Q: The target is a YARHG domain-containing protein from a Verrucomicrobiota bacterium.

Target sequence: MFPETRTRRLTAADVAGWDEDKLRYAINEIYARGGYDFATPEIKDIFMRLSWYNDRVVIGRSQDEAARHLSPLENANLEFLQRIRQARVH

Starting minibinder: NSARELVRIDGALFTRAEIADIRNLIDYMDEKKKENGGTLSDSHLKFIIWAIESIRQEAAERAREAAQ

In silico complex, binder last:
């Protein structure tokens, strides 16, 4: 969805217009790049229809394992998006 | 996927696998709507649309890299 999560740091301005669903999707896409084996069937069904995900997924791989296969930049953007989601829950 | 194939569609270059992925996602969306009696949640619909967009963005990124 957003190649910038691989190429540069996201800022608050970048995500100011994103709703909760978009934040959730972006986080899931980053985990998918790390080969995460989604536990939620509806989410997994969608990503399994992406050839690039099928080439990366490792059966049984956790989110923590997936993060170890992400670049430092991808992990920074993942943590940033998770902070934004957490801040908005309040 | 030992070789990449590029197919021009609506000004974007997609591989044959990507075209199949887009069709499969559209078919998946339609099937889930029918199975749920038209009750596919807004969140679920958004995820499918964004998955299709991810294919378009990967094709655009590939084209950018090839031009460099």

All structures and mutation effects here are computed predictions, not measurements.

What happens with alanine in place of Asn24 on the binder's first helix and threonine in place of Ile55 on its second?

A: The modelled interface improves, and this mutant becomes the working design. Asn24 only grazes target Arg49, whereas alanine packs against it. Threonine gives up most of Ile55's contact with target Leu50. A small, helix-favoring alanine may let the surfaces settle together, though either mutation could be responsible.

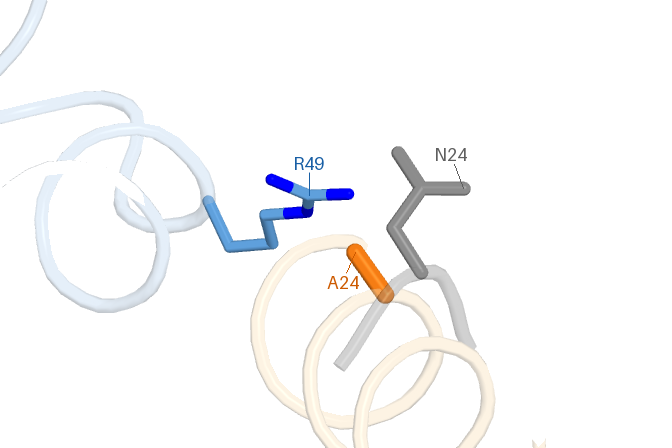
Alanine in place of Asn24 beside target Arg49, with the old side chain gray, the new one orange and target residues blue. Only one of the repeated predictions is pictured each time, with dashes for its possible hydrogen bonds; the description keeps to bonds found in a majority of the models.

Q: Building on that, what about glutamine in place of Ala17 on the first helix and valine in place of Ala51 on the second?

A: This mutant ranks far lower. Gln17 gains a hydrogen bond to target Ser51, but binder position 51 trades target Tyr25 for Met1. Binder Lys46 and Phe47 also lose their packing against target Asp21 and Arg24, respectively, suggesting that the branched valine nudges the second helix aside.

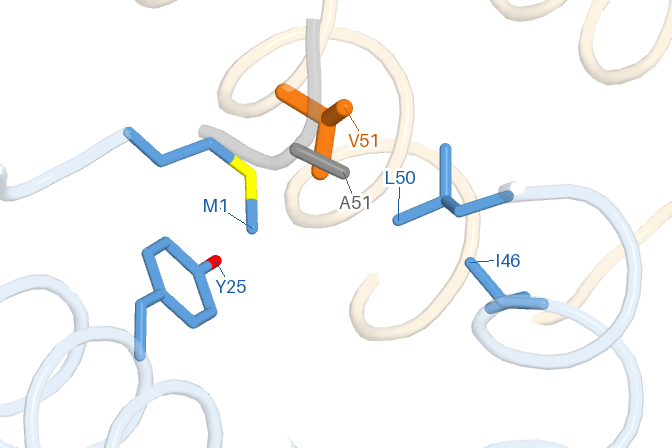
Valine in place of Ala51, with target Met1, Tyr25, Ile46 and Leu50.

Q: And aspartate in place of Tyr28 on the first helix, with methionine in place of Gln57 on the second?

A: It is a much poorer predicted binder, with no reliable placement on the target. In the working design, Tyr28 lies against target Asp45, Ile46 and Arg49, while Gln57 hydrogen-bonds to the backbone of target Met1. Aspartate might repel Asp45, and methionine's side chain cannot replace that bond.

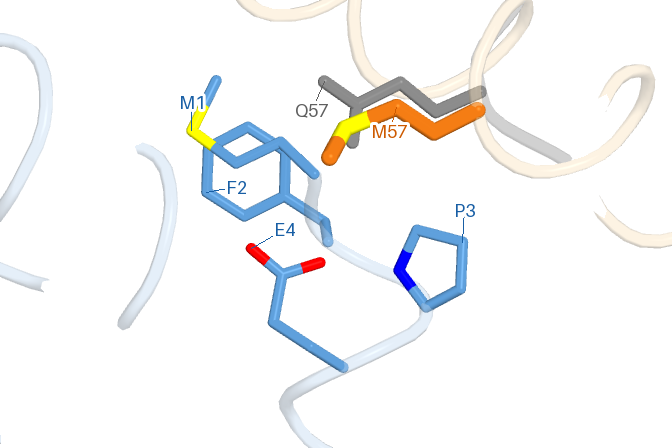
Methionine in place of Gln57, laid onto the earlier design's pose, with target Met1, Phe2, Pro3 and Glu4.

Q: How does glutamate in place of Tyr28 fare with tyrosine in place of Ala51?

A: The modelled interface deteriorates sharply. Glu28 forms a salt bridge with target Arg49 but sits near the like charge of Asp45. Tyr51 reaches target Met1, Leu50 and Trp52 instead of Tyr25, and binder Leu25 loses target Arg49. Repulsion and added bulk may outweigh the new contacts.

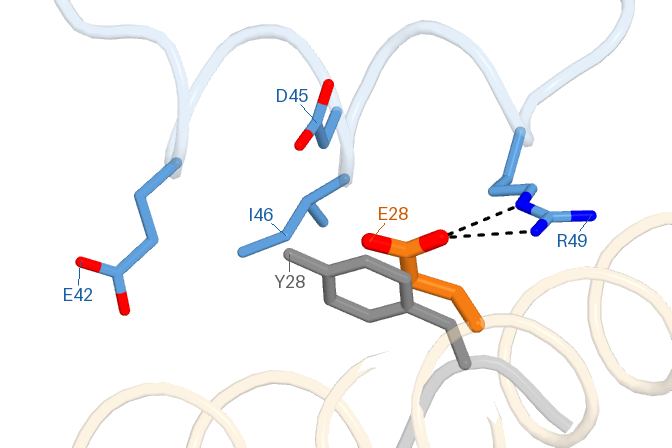
Glutamate in place of Tyr28, with target Glu42, Asp45, Ile46 and Arg49.

Q: What about phenylalanine in place of Trp50 and glutamine in place of Ala51, neighbors on the second helix?

A: The pair ranks far worse. Trp50 spans target Met1, Phe2, Lys22 and Tyr25; the smaller ring picks up target Asp21 but lets go of Met1 and Phe2. Gln51 hydrogen-bonds to target Tyr25, which apparently does not compensate.

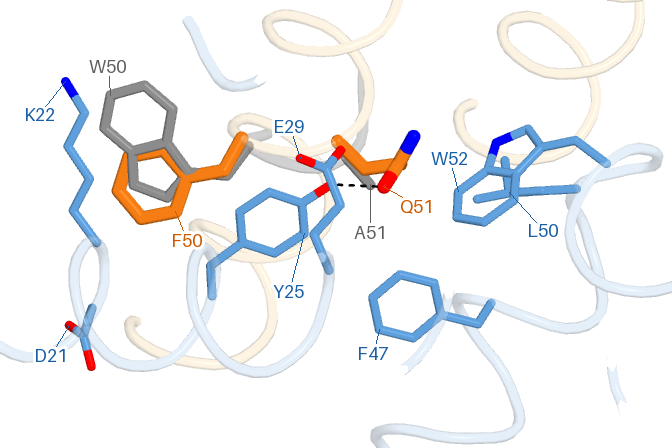
Phenylalanine in place of Trp50 and glutamine in place of Ala51, with target residues including Asp21, Lys22, Tyr25 and Leu50.

Q: Further along that helix, what comes of methionine in place of both Ser54 and Gln57?

A: This is expected to be a much weaker binder. Ser54 hydrogen-bonds to target Glu29, and Gln57 to the backbone of target Met1. The methionines still touch the target but make neither bond, so this patch seems to favor polar partners.

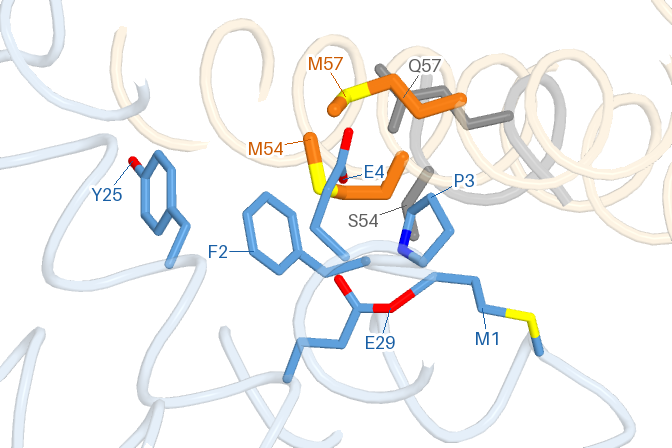
Methionine in place of both Ser54 and Gln57, with target residues including Met1, Pro3, Tyr25 and Glu29.

Q: What if the second helix carries histidine in place of Ser43 and tryptophan in place of Phe47?

A: It ranks far lower. Histidine keeps serine's hydrogen bond to target Asp21 but loses the one to Arg24. Tryptophan retains most of phenylalanine's contacts, although not the one with the target's own Phe47. Binder Ile48 also loses target Ile46, perhaps because the larger ring displaces the helix.

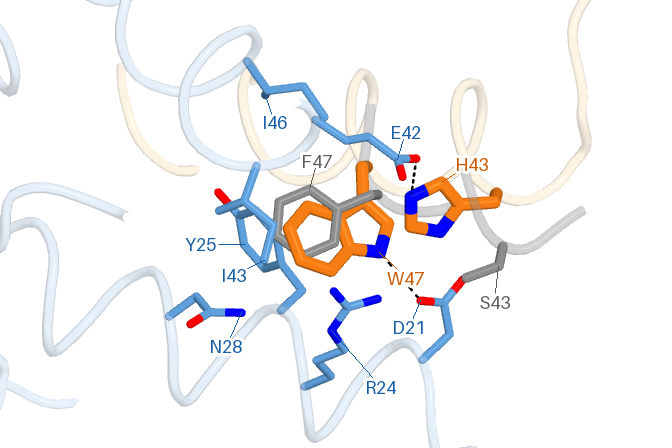
Tryptophan in place of Phe47 and histidine in place of Ser43, with target residues including Asp21, Arg24, Tyr25 and Ile46.

Q: And tryptophan in place of Phe47 alongside tyrosine in place of Lys46?

A: That mutant ranks lower. Lys46 forms salt bridges with target Asp19 and Asp21, whereas neutral tyrosine merely brushes Asp21. Tryptophan keeps phenylalanine's partners here, so lost charge pairing is a plausible cause. However, binder Ser54 loses target Tyr25 in both Trp47 mutants, so the ring may contribute.

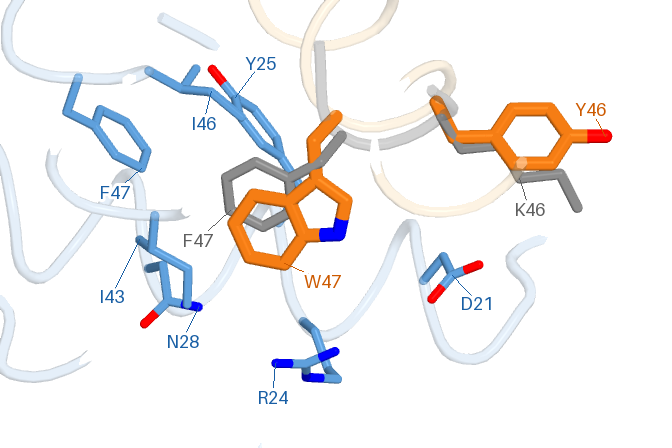
Tryptophan in place of Phe47 and tyrosine in place of Lys46, with target residues including Asp21, Arg24, Tyr25 and Ile46.

Q: How about arginine in place of Tyr28 and tryptophan in place of Gln57?

A: The result is a far poorer predicted binder. Arg28 makes a salt bridge with target Asp45 but gives up tyrosine's packing against Ile46 and Arg49. Trp57 touches target Pro3 without bonding to Met1. A new charge pair seems too little to offset these losses.

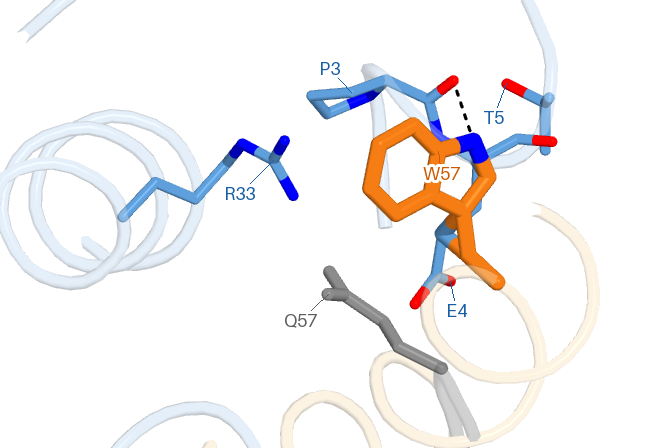
Tryptophan in place of Gln57, with the old binder laid onto the new pose beside target Pro3, Glu4, Thr5 and Arg33.

Q: On the first helix, what do proline in place of Ala17 and asparagine in place of Asp21 do?

A: The mutant ranks far worse, and its position on the target is uncertain. In the working design, binder Asp21 rests against target Leu50 and hydrogen-bonds to the backbone and side chain of Ser51. Neutral asparagine may accept those bonds less well, and proline may distort the helix.

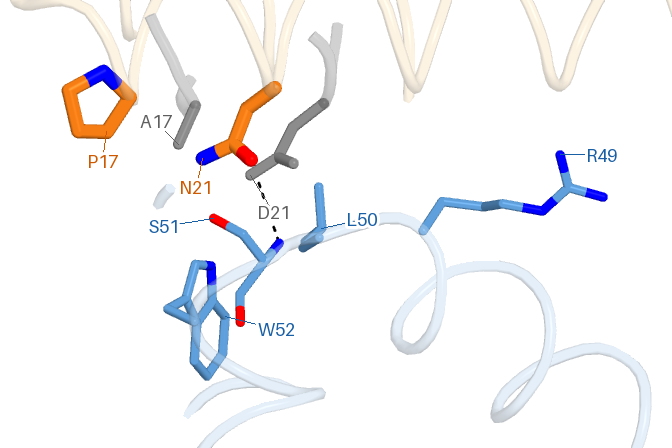
Asparagine in place of Asp21 and proline in place of Ala17, with target Arg49, Leu50, Ser51 and Trp52.

Q: What about arginine in place of Tyr28 with isoleucine in place of Phe47?

A: The modelled interface deteriorates. Arg28 again pairs with target Asp45, but now lies near the positive Arg49. Ile47 keeps target Tyr25 and Ile46 while losing target Arg24, Asn28, Ile43 and Phe47. Its short, branched shape may fit this site poorly.

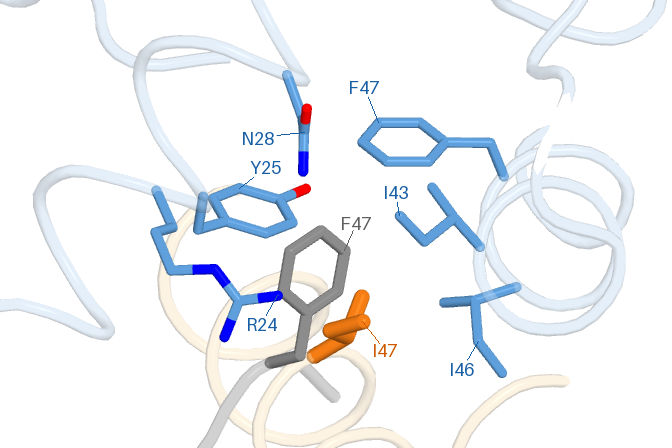
Isoleucine in place of Phe47, with target Arg24, Tyr25, Asn28, Ile43, Ile46 and Phe47.

Q: And tryptophan in place of Ala24, with glutamine in place of Glu58 on the second helix?

A: A much weaker binder is expected, and no dependable arrangement emerges. In the working design, Ala24 sits against target Arg49, while Glu58 touches target Pro3 and forms a salt bridge with Arg6. Tryptophan could crowd the first site, and glutamine removes the charge at the second.

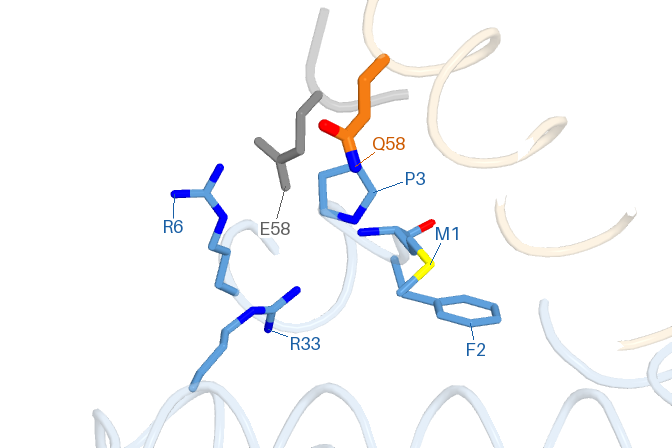
Glutamine in place of Glu58, with target Met1, Phe2, Pro3, Arg6 and Arg33.

Q: How does the second helix take tyrosine in place of Ile48 and methionine in place of Glu58?

A: This mutant ranks far lower, with a placement too uncertain to read contacts from. Tyrosine may be too large where Ile48 meets target Ile46. Methionine, like glutamine, cannot supply the negative charge that pairs with target Arg6.

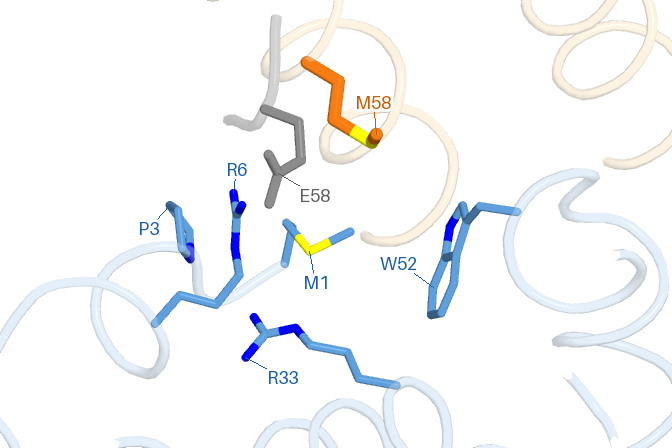
Methionine in place of Glu58, with target Met1, Pro3, Arg6, Arg33 and Trp52.

Q: What follows from glycine in place of Asp21 and glutamate in place of Gln57?

A: Predicted binding is much weaker, and the docking is again unreliable. Glycine removes the side chain that bonds to target Ser51 and may loosen the helix. Glutamate lacks glutamine's amide donor, which probably serves the bond to the backbone of target Met1.

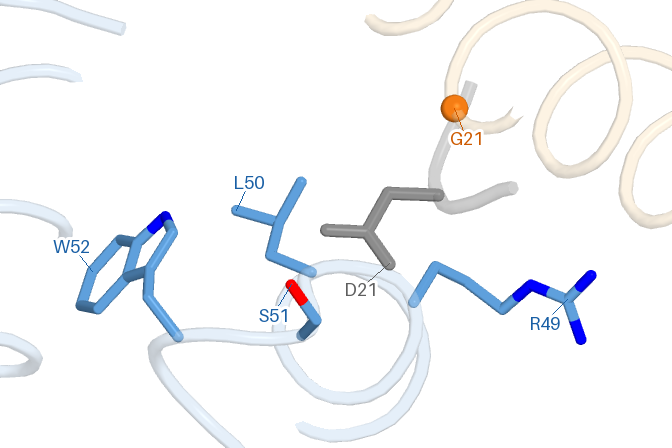
Glycine in place of Asp21, with target Arg49, Leu50, Ser51 and Trp52.

Q: What about arginine in place of Leu25 on the first helix, plus phenylalanine in place of Trp50?

A: The modelled interface deteriorates greatly. Leu25 touches target Arg49 and Leu50; arginine keeps only Leu50, possibly avoiding the like charge. Phe50 again fails to reach target Met1 and Phe2, and new bonds from binder Ser54 to their backbones do not rescue the mutant.

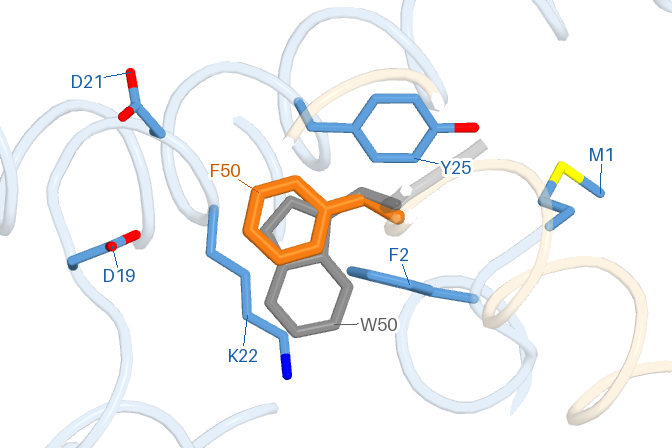
Phenylalanine in place of Trp50, with target Met1, Phe2, Asp19, Asp21, Lys22 and Tyr25.

Q: And glutamate in place of Trp50 with phenylalanine in place of Ser54?

A: It ranks far worse. Glu50 loses target Met1 and Phe2 and brings a negative charge near Asp19. Phe54 covers much of tryptophan's former patch but sacrifices serine's hydrogen bond to target Glu29. An aromatic ring one turn along appears to be no substitute in this pairing.

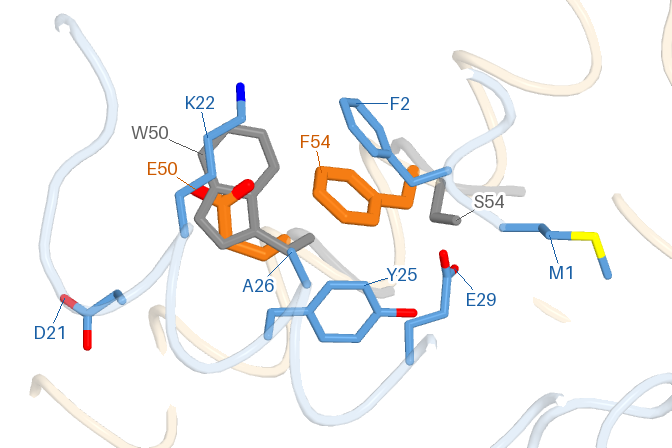
Phenylalanine in place of Ser54 and glutamate in place of Trp50, with target residues including Met1, Phe2, Lys22, Tyr25 and Glu29.

Q: What happens with arginine in place of Asp30 on the first helix and methionine in place of Phe47?

A: This is a better predicted binder and becomes the working design, retaining Ala24 and Thr55. Position 30 has no stable target contact before or after. Met47 keeps target Arg24, Tyr25 and Ile46 but loses target Asn28, Ile43 and Phe47, and binder Lys46 loses its salt bridge to target Asp19. The contacts do not explain the gain; methionine's flexibility or an effect of Arg30 within the binder might.

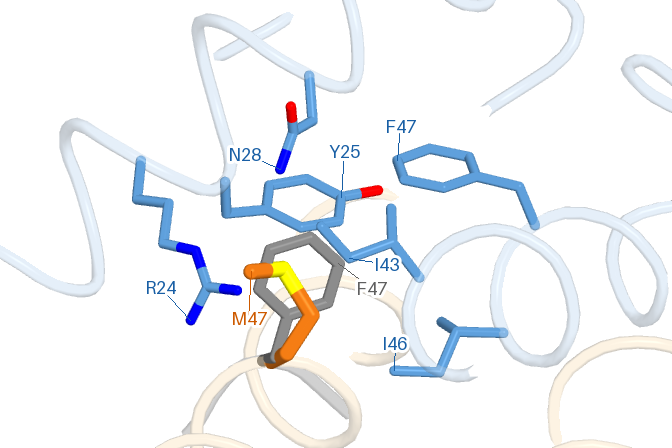
Methionine in place of Phe47, with target Arg24, Tyr25, Asn28, Ile43, Ile46 and Phe47.

Q: From there, what about leucine in place of His44 and glutamate in place of Arg56, both on the second helix?

A: The ranking is essentially unchanged, so neither mutation is kept. Leu44 adds target Ile46 to histidine's contact with Glu42, while position 56 makes no lasting contact. Binder Glu31 and Lys46 gain salt bridges to target Arg49 and Asp19, respectively, but binder Ser43 and Met47 lose target Arg24. Gains and losses may cancel.

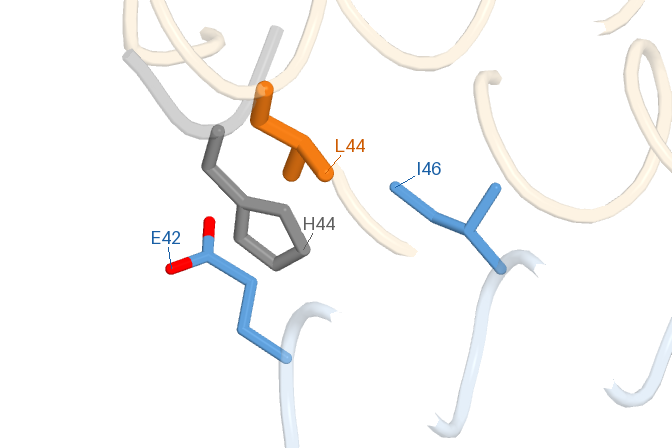
Leucine in place of His44, with target Glu42 and Ile46.

Q: Which design ranks highest overall?

A: The one with alanine in place of Asn24, arginine in place of Asp30, methionine in place of Phe47 and threonine in place of Ile55. It ranks better than the start, and its interface is predicted with confidence.

Final sequence: NSARELVRIDGALFTRAEIADIRALIDYMREKKKENGGTLSDSHLKMIIWAIESTRQEAAERAREAAQ

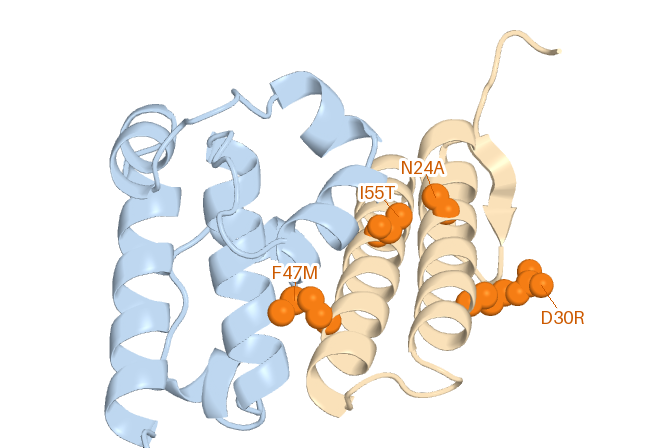
The whole final complex, with the target pale blue, the binder pale orange and side chains that differ from the start as orange spheres.

Q: What does this target want from a binder?

A: The mutations come in pairs, so each position's preference is an inference. On the binder's first helix, the predictions favor Asp21 to hydrogen-bond with target Ser51, and a small Ala24, aliphatic Leu25 and aromatic Tyr28 to cover the target's Asp45, Ile46, Arg49 and Leu50.

On the second helix, they favor a nonpolar center: flexible Met47 between target Tyr25 and Ile46, Ile48 against Ile46, broad Trp50 spanning target Met1, Phe2, Lys22 and Tyr25, and a small Ala51. Polar partners surround it, with binder Ser43 meeting target Arg24, Lys46 meeting target Asp21, Ser54 meeting target Glu29, Gln57 meeting the target's Met1 backbone and Glu58 meeting target Arg6. Binder positions 44 and 56 appear more tolerant.

The predictions argue against charges at binder positions 25 and 28, tryptophan or isoleucine at 47, smaller residues at 50, and bulk at 24, 48 or 51. They also favor keeping the hydrogen bonds and salt bridges around the center over exchanging them for more hydrophobic surface.